The target was Enhancer of rudimentary homolog: MSHTILLVQPTKRPEGRTYADYESVNECMEGVCKMYEEHLKRMNPNSPSITYDISQLFDFIDDLADLSCLVYRADTQTYQPYNKDWIKEKIYVLLRRQAQQAGK

The starting antibody Fv, numbered sequentially along each chain: VH: QVQLVQSGAEVKKPGSSVKVSCKASGYTFTGYNYHWVRQAPGQGLEWIGVIDPLDGETAYNQKFKGRATITADKSTSTAYMELSSLRSEDTAVYYCARVPQQITEDSGANIVWGQGTLVTVSS VL: QIQLTQSPSSLSASVGDRVTITCSASSSVISLYWYQQKPGKAPKAWIYKASNLASGVPSRFSGSGSGTDYTLTISSLQPEDFATYYCQQGLLFIMTFGGGTKVEIK

In silico complex, binder last:
Amino acid sequence: MSHTILLVQPTKRPEGRTYADYESVNECMEGVCKMYEEHLKRMNPNSPSITYDISQLFDFIDDLADLSCLVYRADTQTYQPYNKDWIKEKIYVLLRRQAQQAGK
Amino acid sequence: QVQLVQSGAEVKKPGSSVKVSCKASGYTFTGYNYHWVRQAPGQGLEWIGVIDPLDGETAYNQKFKGRATITADKSTSTAYMELSSLRSEDTAVYYCARVPQQITEDSGANIVWGQGTLVTVSS
Amino acid sequence: QIQLTQSPSSLSASVGDRVTITCSASSSVISLYWYQQKPGKAPKAWIYKASNLASGVPSRFSGSGSGTDYTLTISSLQPEDFATYYCQQGLLFIMTFGGGTKVEIK
Repeated sequence: MSHTILLVQPTKRPEGRTYADYESVNECMEGVCKMYEEHLKRMNPNSPSITYDISQLFDFIDDLADLSCLVYRADTQTYQPYNKDWIKEKIYVLLRRQAQQAGK
Repeated sequence: QVQLVQSGAEVKKPGSSVKVSCKASGYTFTGYNYHWVRQAPGQGLEWIGVIDPLDGETAYNQKFKGRATITADKSTSTAYMELSSLRSEDTAVYYCARVPQQITEDSGANIVWGQGTLVTVSS
Repeated sequence: QIQLTQSPSSLSASVGDRVTITCSASSSVISLYWYQQKPGKAPKAWIYKASNLASGVPSRFSGSGSGTDYTLTISSLQPEDFATYYCQQGLLFIMTFGGGTKVEIK
């Protein structure tokens, strides 16, 4: 379990910068997915459910002006920054594991 | 300088296990992920799995779940891959590869491969 | 599991020819990489994130594509380009390889 700080800049405007923190990397990745899901709900308020494929999520992430996270590393007692590409691959692995678990 | 040195070739009988080592030197071991990839004679590359040595998190190709075990020893800067219940089709060169935890603009992937370990399974 | 299909499985071409190999994915990939492998050697990273040449790769190589369809192109084939080329998706916590394309020089 690694304390993880998510840093988000939705557009080029710096006043829109925000952050959230999580108790683990996986919780942070779930938080990114939820951020996209809330975006979809706002864009489709009359839809009874939200569905998307992973490429749509990744397009959303790519359209953010910035997305990164700081992950606590116990061995150095410091926070390591990770970029969009790292976040996308962690999400991919997370969603694949969840899909495999649901199919059981 | 930066090196991954794998253990020597092995000849094994069907039904046995093999454990291949991959010793890192010249850099901070826990700063990277370690993949295992094999290549049967005349065949393509086949991913086995990966370990992050910091927390021991692993992921495996579904084909090898239940037979492959990937571990790391931080005190010796060494990654291991053990494959059990060997069969003749497991004859291959087994590679370890060090992969950066994220891609930067400097030299792209910055992947380092071990020299490979030939494992031959024959009766 | 995502599947990567390379085409062709092998080809022969003359020095100076333009060579194109393709990689098709069963679903959209995170990122696409290309490796060059010569006989008896470990693979070498060749192109990362679909279009970026790895350090030391000659400019006659290029990569393109997005979503599910990717290509590697050699604009003017040279004798040292004899090798097998693999596409690969993922990097950090997953790797999926294509079947490879063997390039032979006539």

Nothing was tested at the bench; all structures and effects on binding are a model's predictions.

In trial 1, light Q89Y+G90R sharply reduced predicted binding. These CDR-L3 residues had only grazed target Y92 and E89, respectively. The variant could not be placed reliably, so crowding by the two larger side chains is only a plausible explanation.

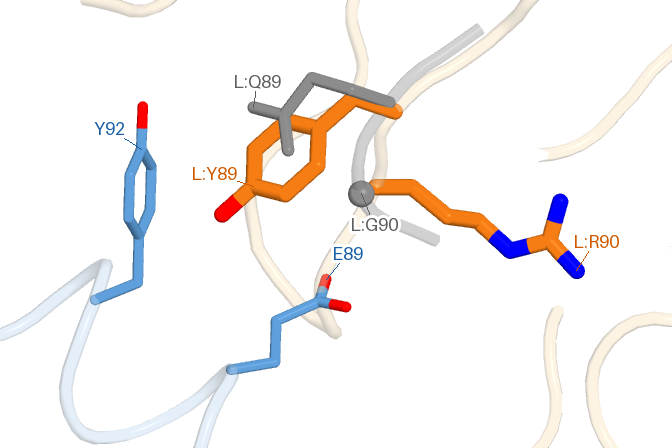
Light Q89Y+G90R overlaid on the earlier pose near target E89 and Y92, with old side chains gray, new ones orange and target residues blue. Here and below, any dashes link polar atoms that lie close in one sampled model; a bond that most other predictions lack is treated as absent in the text.

Trial 2 tried heavy L54E + light I30L, and predicted affinity fell. Heavy L54 had rested against target R73 and D75, and light I30 against target F58, K88, E89 and Y92. Glutamate might be repelled by target D75, and leucine might fit differently, but no dependable pose emerged to check either idea.

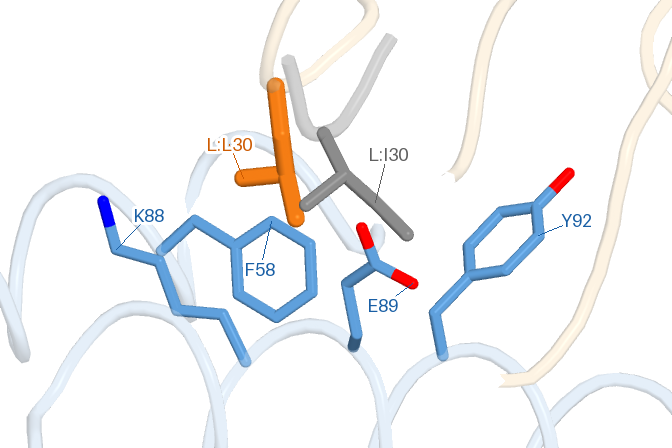
Light I30L with target F58, K88, E89 and Y92.

Trial 3, light I94Y, was predicted to improve binding. In CDR-L3, isoleucine had contacted target Y92, whereas tyrosine reached both Y92 and E89, suggesting that the ring covered more of this helix. Heavy Q62 also gained contact with target Q100, and light I30 with target D85, although hydrogen bonds from heavy T30 to target D75 and heavy Q101 to target Y82 were lost. This became the best design so far.

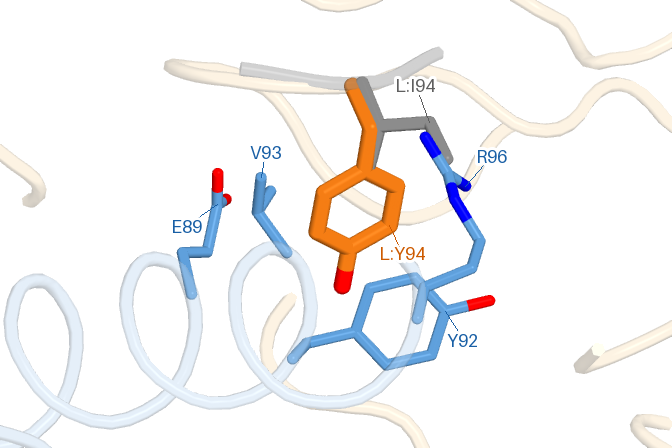
Light I94Y with target E89, Y92, V93 and R96.

With light L91Y+Y94W in trial 4, predicted affinity fell steeply. Light L91 had made a backbone hydrogen bond to target E89, and light Y94 had lain against target E89 and Y92. The bulkier rings may have disturbed the loop's fit, but the pose was uncertain and neither replacement was tested alone.

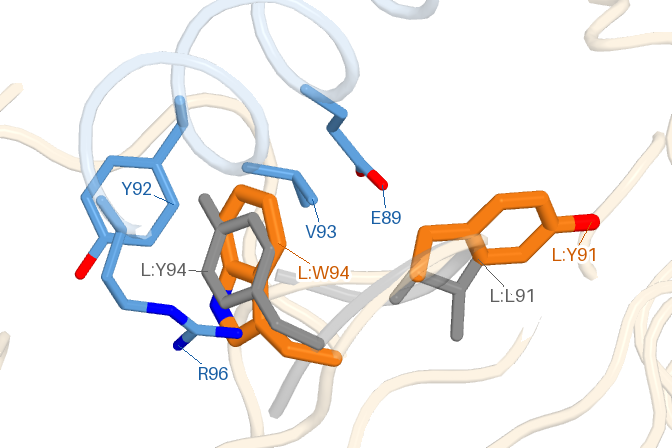
Light L91Y+Y94W with target E89, Y92, V93 and R96.

Trial 5 introduced light S27Y+L92I, and predicted binding was greatly improved. In CDR-L1, tyrosine settled against target S55, which serine had only brushed. Light I92 kept the contact with target W86 and the backbone hydrogen bond to E89, though it no longer packed against E89, and neighboring light F93 gained target V93. A closer fit to the helices may explain the gain, but the credit cannot be divided. Both replacements were carried forward.

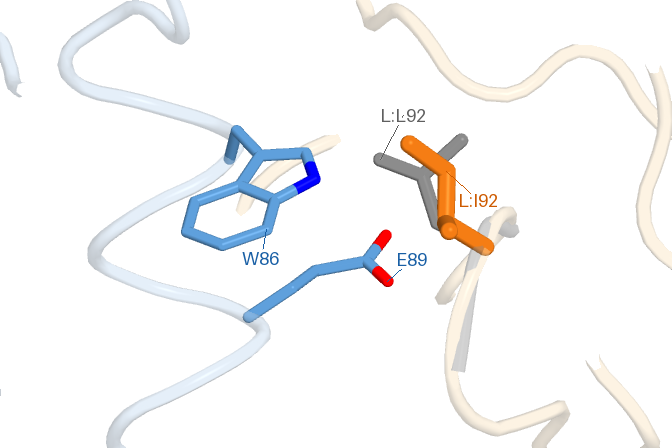
Light L92I with target W86 and E89.

Heavy L54R, alone in trial 6, was predicted to impair binding severely. The CDR-H2 leucine had leaned on target D75. With arginine, the Fv adopted a different pose, in which the new side chain formed a salt bridge with target E89 but lay near the likewise positive target R96. The new salt bridge apparently did not make up for losing the earlier arrangement.

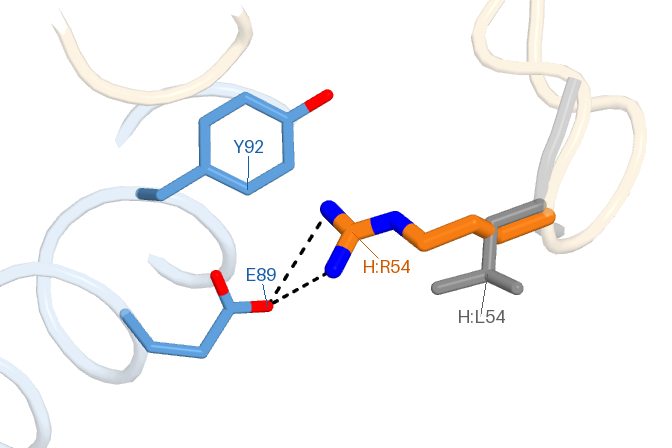
Heavy L54R near target E89 and Y92, with the old binder overlaid on the new pose.

Trial 7 combined heavy N33Y+L54R, and predicted affinity dropped far below that of the best design so far. Heavy N33 had no consistent target contact, while heavy L54 had touched target D75. No trustworthy pose was found. Given trial 6, the arginine could have been enough to cause the loss.

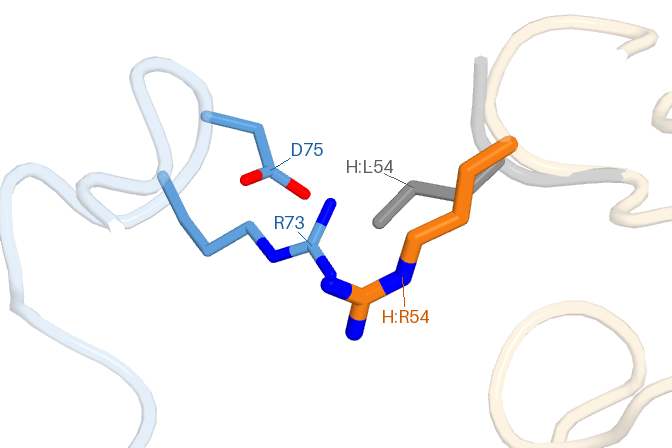
Heavy L54R with target R73 and D75.

In trial 8, light Y94G greatly reduced predicted binding. Tyrosine by now covered target E89, Y92 and V93, whereas glycine held no stable contact. Losing that packing was the likely cost, perhaps along with a more flexible loop.

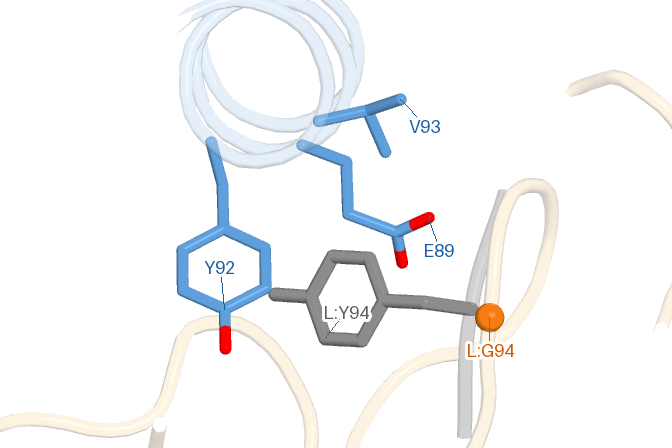
Light Y94G with target E89, Y92 and V93.

Trial 9, heavy L54R + light F93A, was predicted to impair binding strongly. Heavy 54 exchanged its contact with target D75 for one with R73, bringing two positive charges together. Light F93 had spread across target W86, E89, K90 and V93, with a backbone hydrogen bond to E89; alanine only skimmed E89 and V93. Light I92 picked up target E89 and K90, while light Y94 lost target E89. Since the arginine had been harmful alone, the alanine could not be judged here.

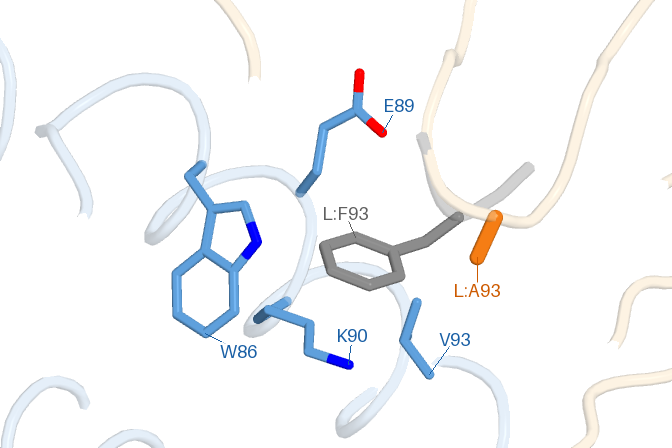
Light F93A with target W86, E89, K90 and V93.

Trial 10 paired heavy S107D + light I30L, and predicted affinity fell sharply. Heavy 107 made no lasting target contact in either form. Light L30 kept target K88 and E89 but lost F58 and D85, and the salt bridge from light K49 to target D85 disappeared, although heavy L54 gained target R73. Isoleucine, which branches closer to the backbone, may suit this surface better. That would fit trial 2, but both trials included a second replacement.

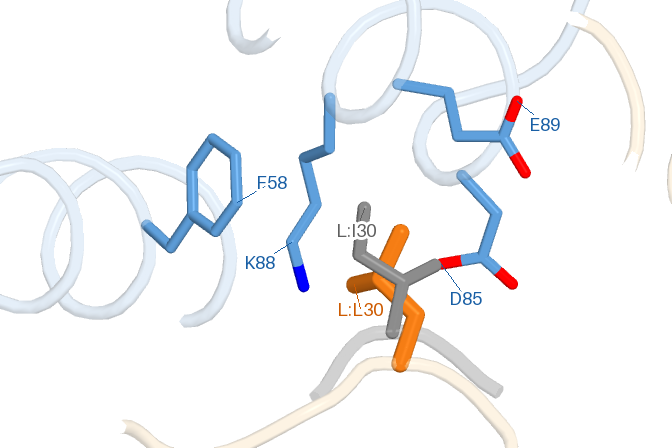
Light I30L with target F58, D85, K88 and E89.

With light Y94T in trial 11, predicted binding was much reduced. Threonine retained target Y92 but not E89 or V93. Along with the isoleucine and glycine results, this suggested that smaller side chains could not span the patch that tyrosine covered.

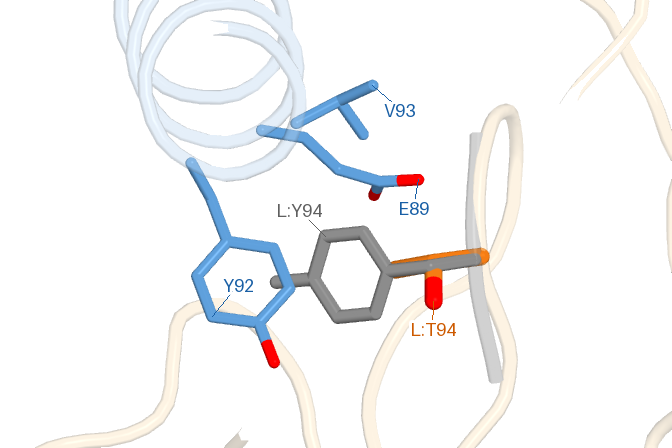
Light Y94T with target E89, Y92 and V93.

Trial 12 tested light G90R, which brought a large fall in predicted affinity. Glycine had made only glancing contact with target E89, and the variant had no reliable pose. The loop probably lacked room for arginine or needed glycine's backbone freedom. This replacement could also account for trial 1.

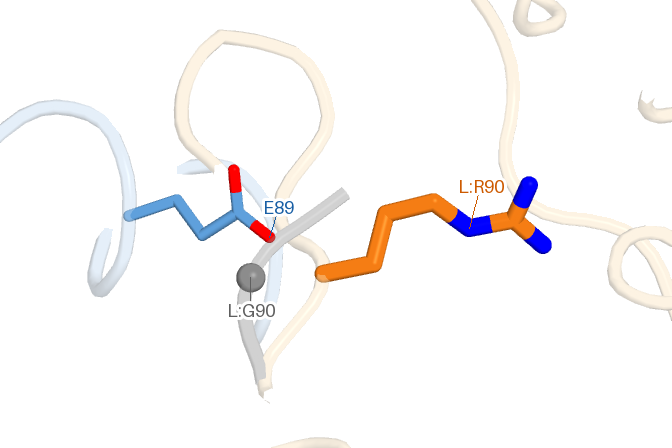
Light G90R overlaid on the earlier pose near target E89.

In trial 13, heavy A59T + light Y27R was predicted to impair binding. Threonine hydrogen-bonded to target R97, which alanine had scarcely reached, but light R27 lost the packing against target S55 and only grazed I54. Gains elsewhere included a salt bridge from heavy D52 to target R73, while heavy Q62 lost target Q100 and light I2 lost its backbone hydrogen bond to target Y92. The added polar contacts seemingly did not offset the losses.

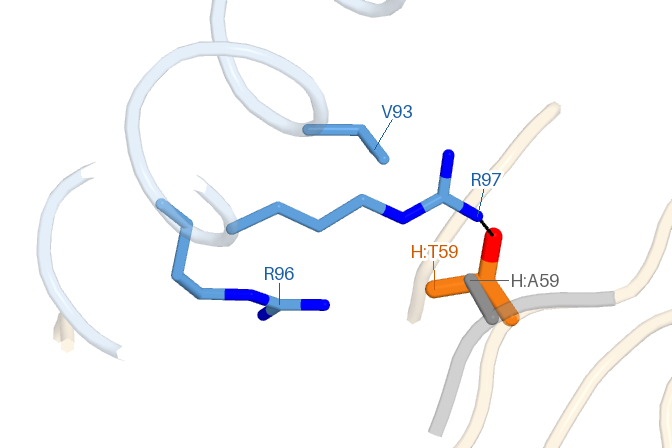
Heavy A59T with target V93, R96 and R97.

Trial 14, light Y27E, lowered predicted affinity. Like arginine, glutamate gave up target S55 and just brushed I54. With opposite charges behaving alike, the missing ring was a likelier cause than electrostatics.

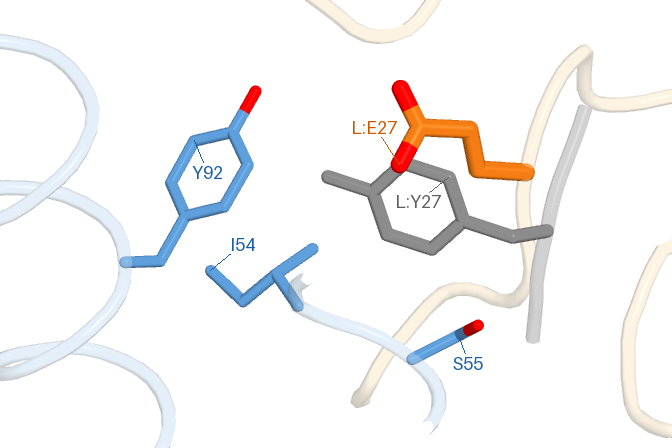
Light Y27E with target I54, S55 and Y92.

Trial 15 combined heavy D52E + light F93A, and predicted affinity rose. Aspartate had made no consistent contact, whereas glutamate, one carbon longer, formed a salt bridge with target K90 as heavy E57 lost its own. Light A93 gave up the ring's packing but kept the backbone hydrogen bond to target E89. Light I92 gained target E89 and K90, light Y94 gained target R96, and light I2 lost its contacts with target Y92. The neighbors may have compensated for the missing ring, though neither replacement was isolated. Both were kept.

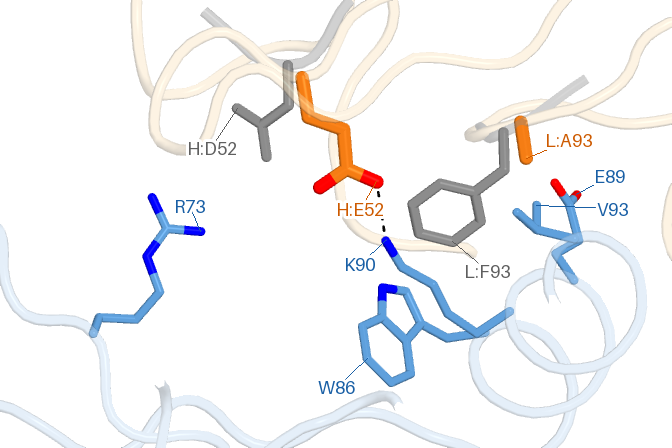
Heavy D52E + light F93A with target R73, W86, E89, K90 and V93.

In trial 16, heavy E52L + light G90Y left predicted binding greatly reduced. Leucine could not preserve the salt bridge to target K90, and tyrosine added bulk near target E89, where arginine had already fared badly. Either could have been responsible, and the pose was too uncertain to tell.

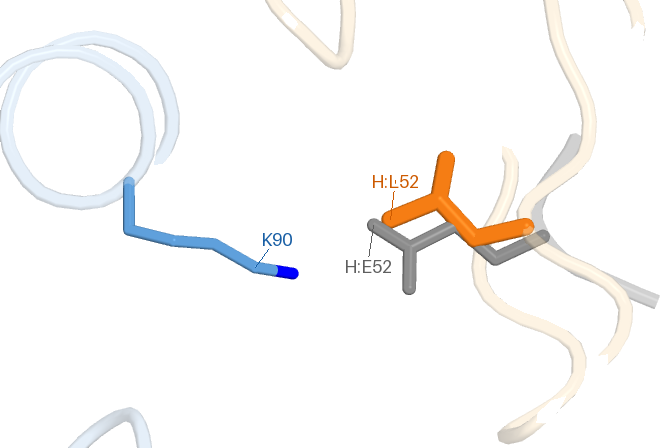
Heavy E52L with target K90.

The best design overall came from trial 15 and carried heavy D52E with light S27Y+L92I+F93A+I94Y. Its predicted binding was greatly improved over the start, with moderate confidence in the modelled interface.

Its sequence: VH: QVQLVQSGAEVKKPGSSVKVSCKASGYTFTGYNYHWVRQAPGQGLEWIGVIEPLDGETAYNQKFKGRATITADKSTSTAYMELSSLRSEDTAVYYCARVPQQITEDSGANIVWGQGTLVTVSS VL: QIQLTQSPSSLSASVGDRVTITCSASYSVISLYWYQQKPGKAPKAWIYKASNLASGVPSRFSGSGSGTDYTLTISSLQPEDFATYYCQQGLIAYMTFGGGTKVEIK

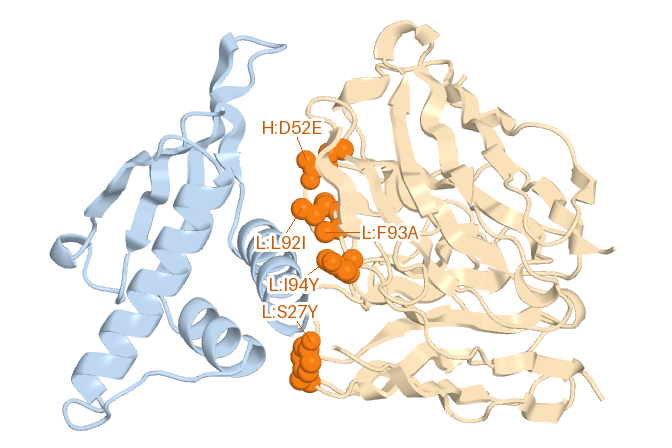
The whole final complex, with the target pale blue, the binder pale orange and side chains that differ from the start as orange spheres.

For this target, the predictions favored close packing along the helix running through D85 to Q100. Light 91 to 93 held target E89 through backbone hydrogen bonds, with isoleucine at light 92 covering target W86, E89 and K90. Alanine sufficed at light 93 alongside heavy E52. The clearest side-chain preferences were for tyrosine at light 94, against target Y92, V93 and R96, and at light 27, near target I54 and S55. Isoleucine at light 30 was favored more tentatively.

Around that packing, the favored design matched charges: heavy E52 with target K90, heavy E57 with target R97, and light K49 with target D85. Heavy Q101 to I103 added hydrogen bonds to target R73, P81, N83 and W86, although these heavy residues were never varied. The predictions argued against bulk at light 90, arginine at heavy 54, smaller side chains at light 94, enlarging light 91 and 94 together, and trading the ring at light 27 for a charge.